# Fitting a nanobody to a loop and helix surface of a Staphylococcaceae stress protein

The site considered here, on a stress protein from Staphylococcaceae, poses a problem of mixed chemistry. Tyrosines and leucines lie close to an arginine and to a loop bearing acidic side chains and exposed backbone. A binder has to cover the nonpolar surface while compensating any polar groups it removes from water.

Target sequence: MKIKLLSATILSTTLLLTACGGNEGKNDAQTEQKQKEVTIDTLIKSFDDKGLSVKDVKKMSHEDFGPAPMKSKEAKQFVVEKDMNARLFYYDNENDLKEMKKYYDQLGKESAMLFSHTYAKGKFLIQANGSIDEKVFKKYTDVMDKEIK

Starting nanobody sequence: EVQLLESGGGLVQPGGSLRLSCAASGRTSSIALIGWFRQAPGKGREFVATILMVLPPPYYGDSVKGRFTISRDNSKNTAYLQMNSLRAEDTAVYYCAASPNAFIRPSDPGNWDYWGQGTQVTVSS

A model of the two together, with the target as the first chain:
């Protein structure tokens, strides 16, 4: 239980709730925790705070994915290493996320040159160029594990 | 290196049909996407359709959805564009294109590595 939620000056008593953090129109107290909502942007900031590359962040549209079963609510691309990108997706529902992950994984099964790294946590999916080293990719998924409950 | 050769263009009346073929040769195992663009006189290249070499489904530009069908025959390293209900606006040089990268925005011609010479389609009464 940490101060963050609370420091929000505050405030007048009304803030109860505290907490810095934005608020949300509801139970500040709560919780937690983890308090802030996790979004694509907060994850990208967490990557950056850990010293991971997130250069050239670009909002993606459904047209950017061609034949892929793109049903995410939001997607952003960033550069991990020269000419090697990652994409981070947020979904309203788990089935659409699973469909997209399956698509990427099937591409890699059909052709080794179409392999990409994929990881899902909560309502988020990350997909990264398959030439990125597995140990480098794990650094991103470790951040996701920490930030997404 | 990949080479692409289009065929099947020609003159057809409005409402008619044509089938274009794109034969790929060279390092064809490196192709992830094969697709079609077209260029009408005085205009830039417009995306028409693409298909993955290993998985369905195809993906279409809005102007051709429901009228054109892209397909492939991997045993012949060939992609096809079946064009039905042709209109005067479909008059263009049609280009086959290929990319080794499945993760591109298809409508951007700059994302495609290999191009054929083109085949003329003319829809005229």
């Amino acid at each position: 239980m940490k101060i963050k939620l609370l420091s929000a000056t505050i405030l007048s008593t009304t803030l109860l709730l505290t907490a810095c953090g934005g608020n949300e129109g509801k139970n500040d107290a709560q919780t937690e925790q983890k308090q802030k909502e996790v979004t694509i942007d907060t994850l990208i900031k967490s990557f950056d705070d850990k010293g991971l590359s997130v250069k050239d962040v670009k909002k993606m549209s459904h047209e950017d994915f061609g034949p892929a079963p793109m049903k995410s609510k939001e997607a952003k691309q960033f550069v991990v290493e020269k000419d090697m990108n990652a994409r981070l997706f947020y979904y309203d529902n788990e089935n659409d996320l699973k469909e997209m992950k399956k698509y990427y994984d099937q591409l890699g099964k059909e052709s080794a040159m179409l392999f990409s790294h994929t990881y899902a946590k909560g309502k988020f999916l990350i997909q990264a160029n398959g030439s990125i080293d597995e140990k480098v990719f794990k650094k991103y998924t470790d951040v996701m594990d920490k930030e997404i409950k | 290196e990949v080479q692409l050769l289009e065929s099947g263009g020609g003159l057809v009346q409005p409402g008619g049909s044509l089938r274009l073929s794109c034969a790929a040769s060279g390092r064809t195992s490196s192709i992830a996407l094969i697709g079609w663009f077209r260029q009408a006189p005085g205009k830039g290249r417009e995306f028409v359709a693409t298909i993955l070499m290993v998985l369905p489904p195809p993906y279409y530009g809005d102007s051709v959805k429901g009228r054109f069908t892209i397909s492939r025959d991997n045993s012949k390293n060939t992609a096809y564009l079946q064009m039905n209900s042709l209109r005067a606006e479909d008059t263009a040089v049609y280009y086959c294109a290929a990319s080794p990268n499945a993760f591109i925005r298809p409508s951007d011609p700059g994302n495609w590595d290999y191009w054929g010479q083109g085949t003329q389609v003319t829809v005229s009464s």

All structures and outcomes below are computed predictions, plausible but untested by experiment. Residues are numbered sequentially along each chain, without an antibody numbering scheme. Edits always refer to the binder, and each variant is compared with the parent sequence, the best design up to that point.

## The helical face and the neighbouring loop

V54P+S99T ranks far lower than the starting sequence. In the parent, V54 of CDR2 rests against target E110, while S99 of CDR3 has no stable contact. The variant cannot be placed reliably on the target. Proline may distort CDR2, although its effect cannot be separated from that of S99T.

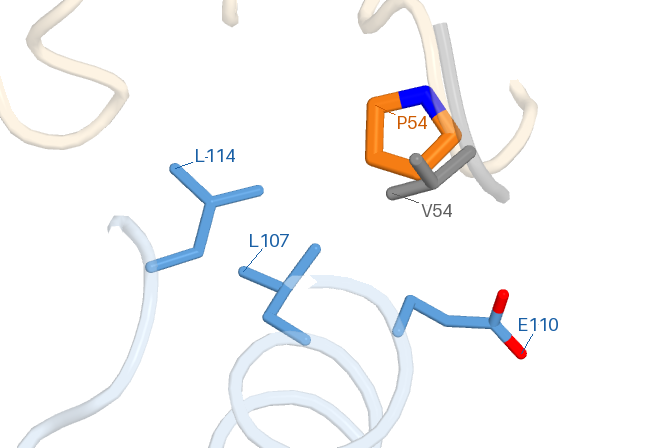
V54P near target L107, E110 and L114, with the old side chain in gray, the new one in orange and target residues in blue. In every panel, a dashed line is a polar contact in that particular model; the text counts only contacts that most of the models share.

I104L+P106W, in CDR3, gives a large predicted loss. Binder I104 originally grazes target D64 and binder P106 lies against target G66, but no dependable complex emerges after the edits. Glycine allows a close approach to the backbone, which plausibly suits a compact proline better than a bulky indole.

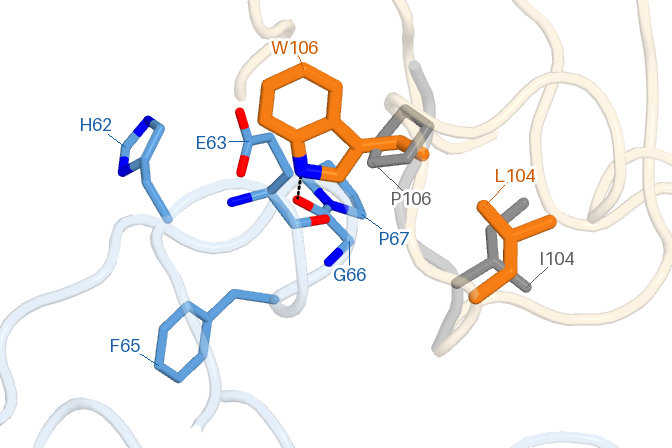
P106W and I104L beside target H62, E63, F65, G66 and P67.

With I31Q+L55S, the design ranks far lower. I31 of CDR1 only brushes target M113, whereas L55 of CDR2 sits among the target's helical residues Y103, Q106, L107 and E110. The variant has no well-defined placement. A small, polar serine would probably leave that patch uncovered, though I31Q may also contribute.

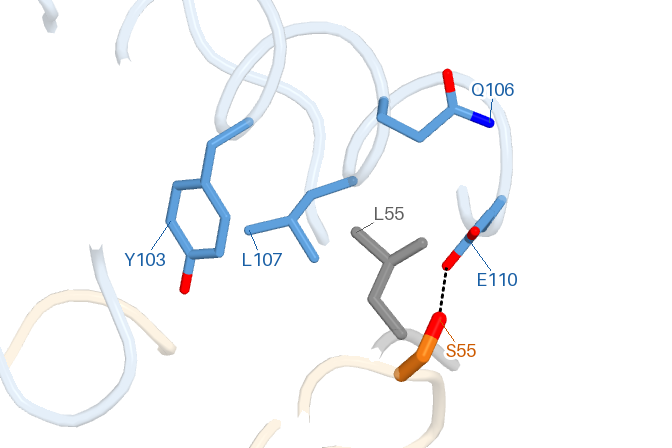
L55S with target Y103, Q106, L107 and E110.

## Around the target's glycine and proline

P57S+P58A brings a predicted gain and becomes the parent sequence. In CDR2, P57 scarcely reaches target P67, but S57 forms a hydrogen bond to its backbone, and A58 picks up a marginal contact with the same residue. Packing is lost between binder T50 and target P67, and between binder R105 and target D64. The new bond, which proline cannot donate, may outweigh these losses, as may the freedom gained by removing consecutive prolines.

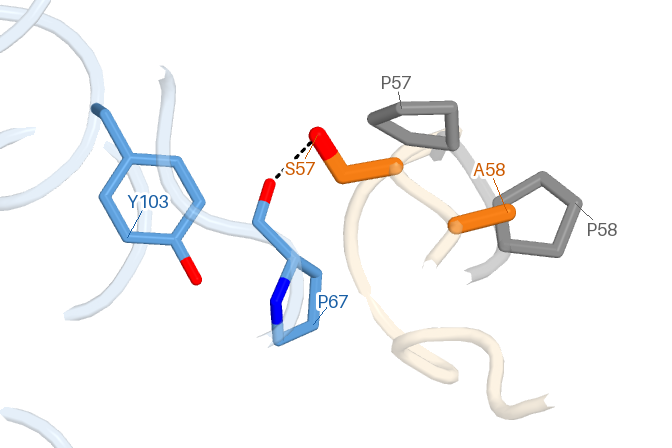
P57S and P58A near target P67 and Y103.

V54P+R105H+P106R ranks far below this new parent. Binder position 54 shifts from target E110 to L114. In CDR3, H105 hydrogen-bonds to target E63 and D64 but lacks the arginine's salt bridge to D64, while R106 bonds to target H62, E63 and G66. Meanwhile, binder S57 loses its bond to target P67, and the backbone of binder F103 loses its bond to target R87. The added polar contacts appear to displace more useful ones.

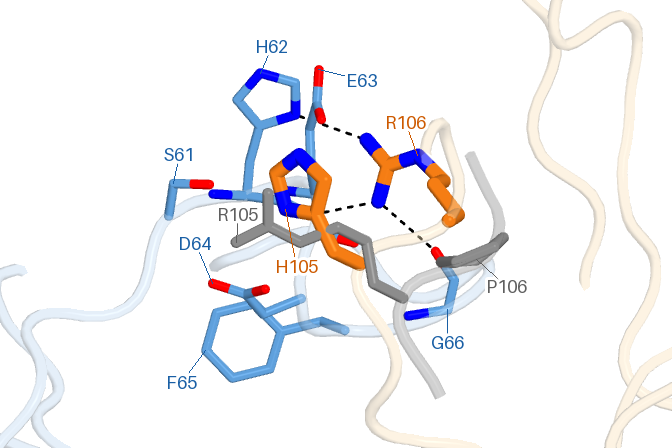
P106R and R105H along the target loop from S61 to G66.

A large predicted loss follows from S30N+L52I+Y59R. Binder N30 stays at the fringe of target M113, and I52 keeps the leucine's contacts with target P67, Y103 and L107. In CDR2, the Y59 ring lying on target G66 and P67 gives way to an arginine that bonds to the backbone of H62 and G66. Although further contacts form along this loop, binder F103 again loses its bond to target R87, a possible source of the penalty.

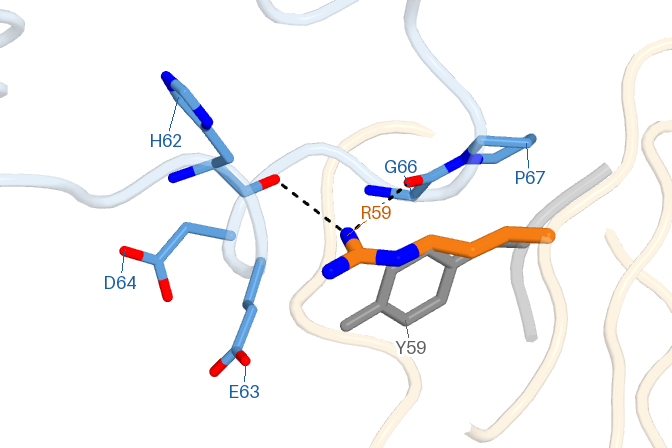
Y59R with target H62, E63, D64, G66 and P67.

A58E+Y59D+P100Y ranks about level with the parent sequence, which is retained. Binder positions 58 and 100 remain peripheral, and D59 keeps target G66 but releases P67. That proline also loses binder L52 and gains binder L33. The aromatic ring at position 59 therefore seems dispensable, at least in this combination.

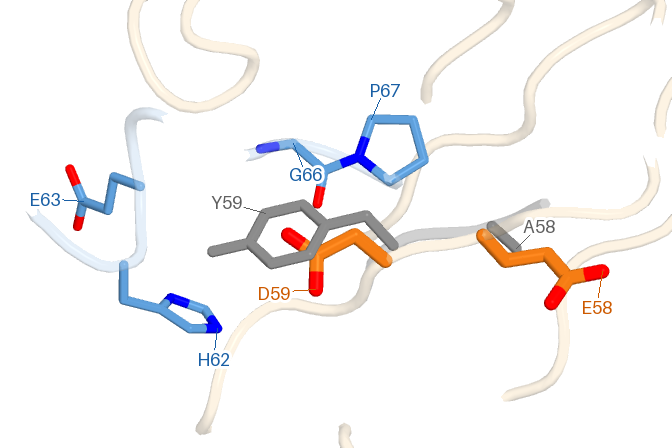
Y59D and A58E near target H62, E63, G66 and P67.

V54A+S57G, which shortens two CDR2 side chains, ranks far lower. A54 still meets target E110, but G57 makes no hydrogen bond to target P67. Binder Y59 also slips off P67, and the bond from binder F103 to target R87 disappears. Losing the hydroxyl and loosening the loop may together unsettle the interface.

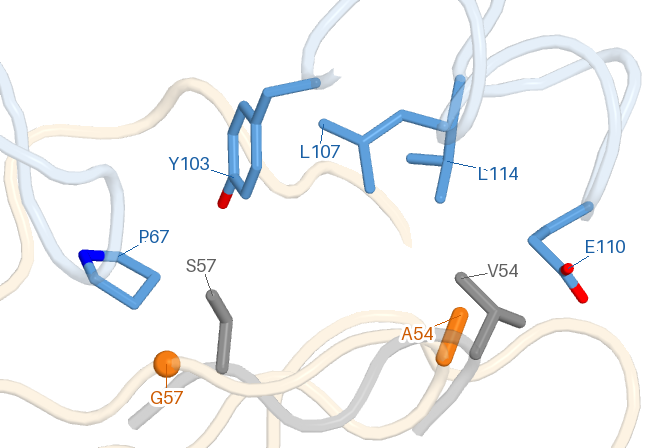
V54A and S57G with target P67, Y103, L107, E110 and L114.

## The target's arginine and adjacent tyrosines

F103D+P109E ranks higher, and both CDR3 edits are carried forward. Binder F103 lies against target Y104 and L107 and bonds to R87 only through its backbone. D103 gives up L107 but forms a salt bridge with R87 and a hydrogen bond with Y104. Binder I104 also gains a backbone-to-backbone bond with target G66, and binder L33 reaches target P67. Since E109 has no persistent contact, charge pairing at position 103 is the likelier cause, though it is not tested alone.

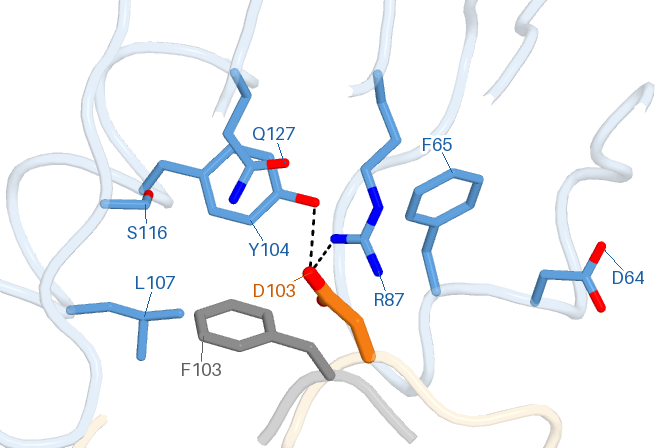
F103D among target F65, R87, Y104, L107 and Q127.

For L33F+D103W+P106N, the result is a large predicted loss. In the parent, binder L33 and P106 cover target P67 and G66, and binder D103 pairs with target R87. No reliable arrangement is found for the variant. Tryptophan cannot replace the salt bridge, and the other edits may spoil the close fit against the loop.

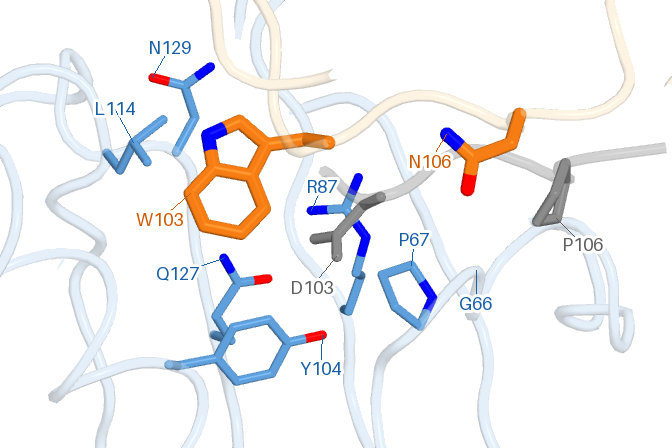
D103W and P106N with target G66, P67, R87 and Y104.

S30N+S57N+Y59L yields a predicted gain and becomes the parent sequence. Binder N57 preserves the hydrogen bond to the backbone of target P67 and additionally packs against target Y103. L59 maintains the tyrosine's contact with P67, and N30 only skims target M113. The longer amide at position 57 may help by linking the target's loop and helix, although the three edits are not separated.

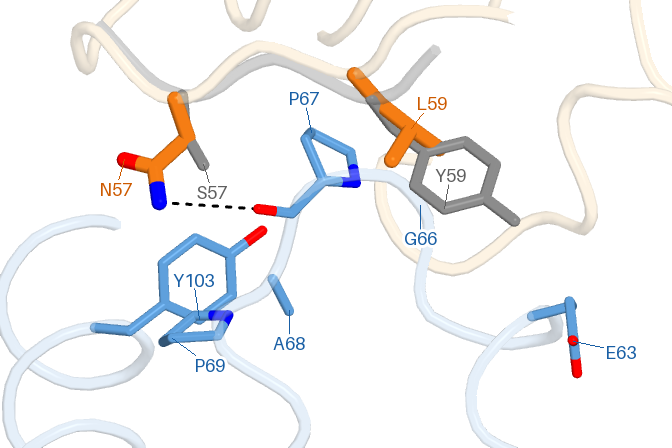
S57N and Y59L near target G66, P67, P69 and Y103.

N57M+P100M+D103R ranks far lower. Binder P100 has only faint contacts with target M113 and L114, but N57 and D103 both make polar bonds in the parent. The variant's position on the target is uncertain. Methionine lacks a side-chain hydrogen-bond donor, and arginine at position 103 would be expected to repel target R87.

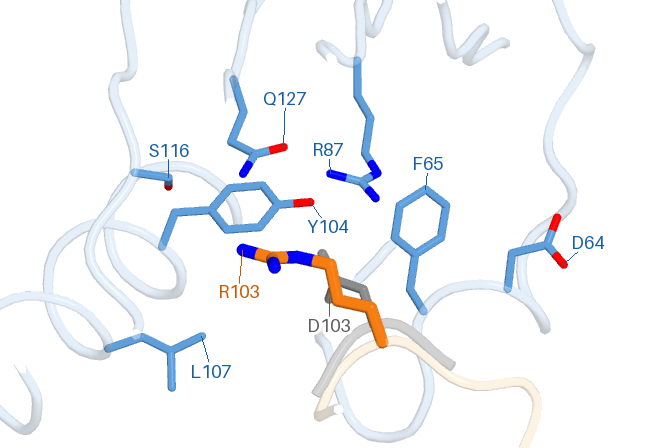
D103R among target F65, R87, Y104, L107 and Q127.

N57M+A102Y produces a predicted loss. Binder M57 lies against target P67, P69 and Y103 but forfeits the bond to the P67 backbone. In CDR3, where A102 makes only glancing contacts, Y102 reaches target Y104, L107 and L114 and bonds to the L114 backbone. The added contacts may fail to repay the lost bond, or the tyrosine may carry a cost of its own.

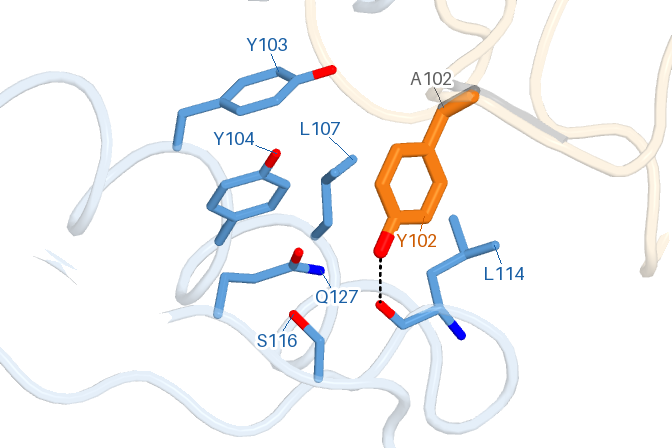
A102Y with target Y103, Y104, L107 and L114.

The combination A32S+V54I+D103P ranks far below the parent sequence. Beforehand, binder A32 meets target L114, V54 meets target E110, and D103 engages target F65, R87 and Y104. Afterwards there is no trustworthy complex to inspect. Removal of the carboxylate is again a plausible cause, alongside the placement of a polar serine next to L114.

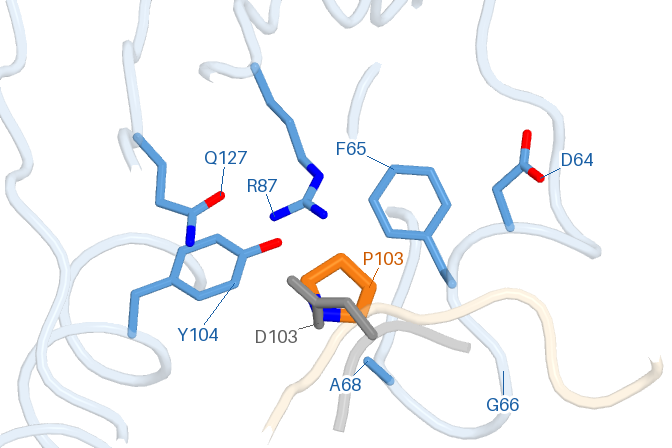
D103P near target F65, G66, R87 and Y104.

N57P+L59Y+N111D leads to a large predicted loss. Binder P57 touches target P67 but has neither the hydrogen bond nor the contact with target Y103. Y59 regains target G66, D111 has no settled contact, and binder D103 loses its packing against target F65. The result is consistent with a preference for a donor at position 57, without isolating it.

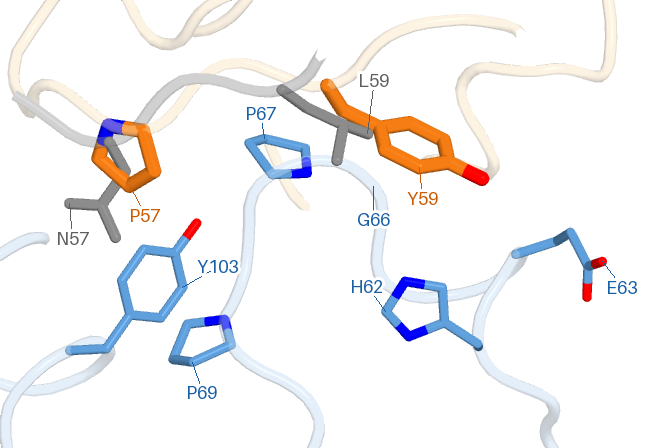
N57P and L59Y with target G66, P67, P69 and Y103.

## The interface as a whole

The best design carries S30N+P57N+P58A+Y59L+F103D+P109E. It ranks far higher than the starting nanobody, and its interface is predicted with confidence.

Final sequence: EVQLLESGGGLVQPGGSLRLSCAASGRTSNIALIGWFRQAPGKGREFVATILMVLPNALYGDSVKGRFTISRDNSKNTAYLQMNSLRAEDTAVYYCAASPNADIRPSDEGNWDYWGQGTQVTVSS

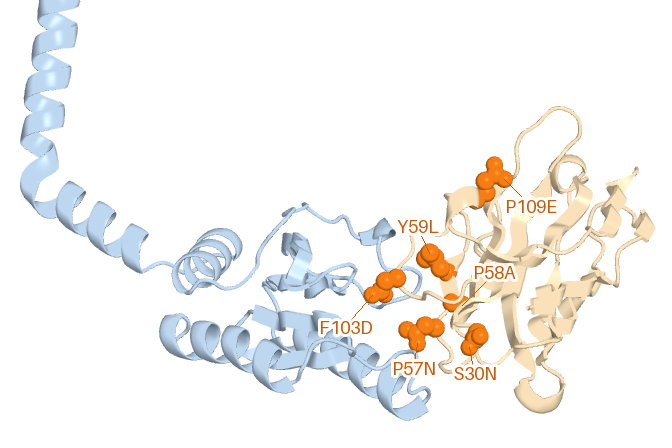
The final complex, with the target in pale blue, the binder in pale orange and side chains that differ from the start as orange spheres.

The predictions favor a binder with well-placed polar anchors set in nonpolar packing. Binder position 103 is best served by an aspartate that pairs with target R87 and Y104. Position 57 suits a small donor, serine or asparagine, directed at the backbone of target P67. Around these, binder L33, L52 and L59 enclose P67, while L52, V54 and L55 cover the helical face and A32 meets target L114. In CDR3, the I104 backbone and a compact P106 hold target G66, and R105 supplies a positive charge for target D64.

The predictions disfavor replacing D103 with a bulky, basic or proline residue, removing the donor at position 57, and disturbing V54, L55 or P106, although each of these lessons rests on edits made in combination. Extra contacts elsewhere do not improve the ranking when they come at the expense of the bonds to target R87 or the P67 backbone.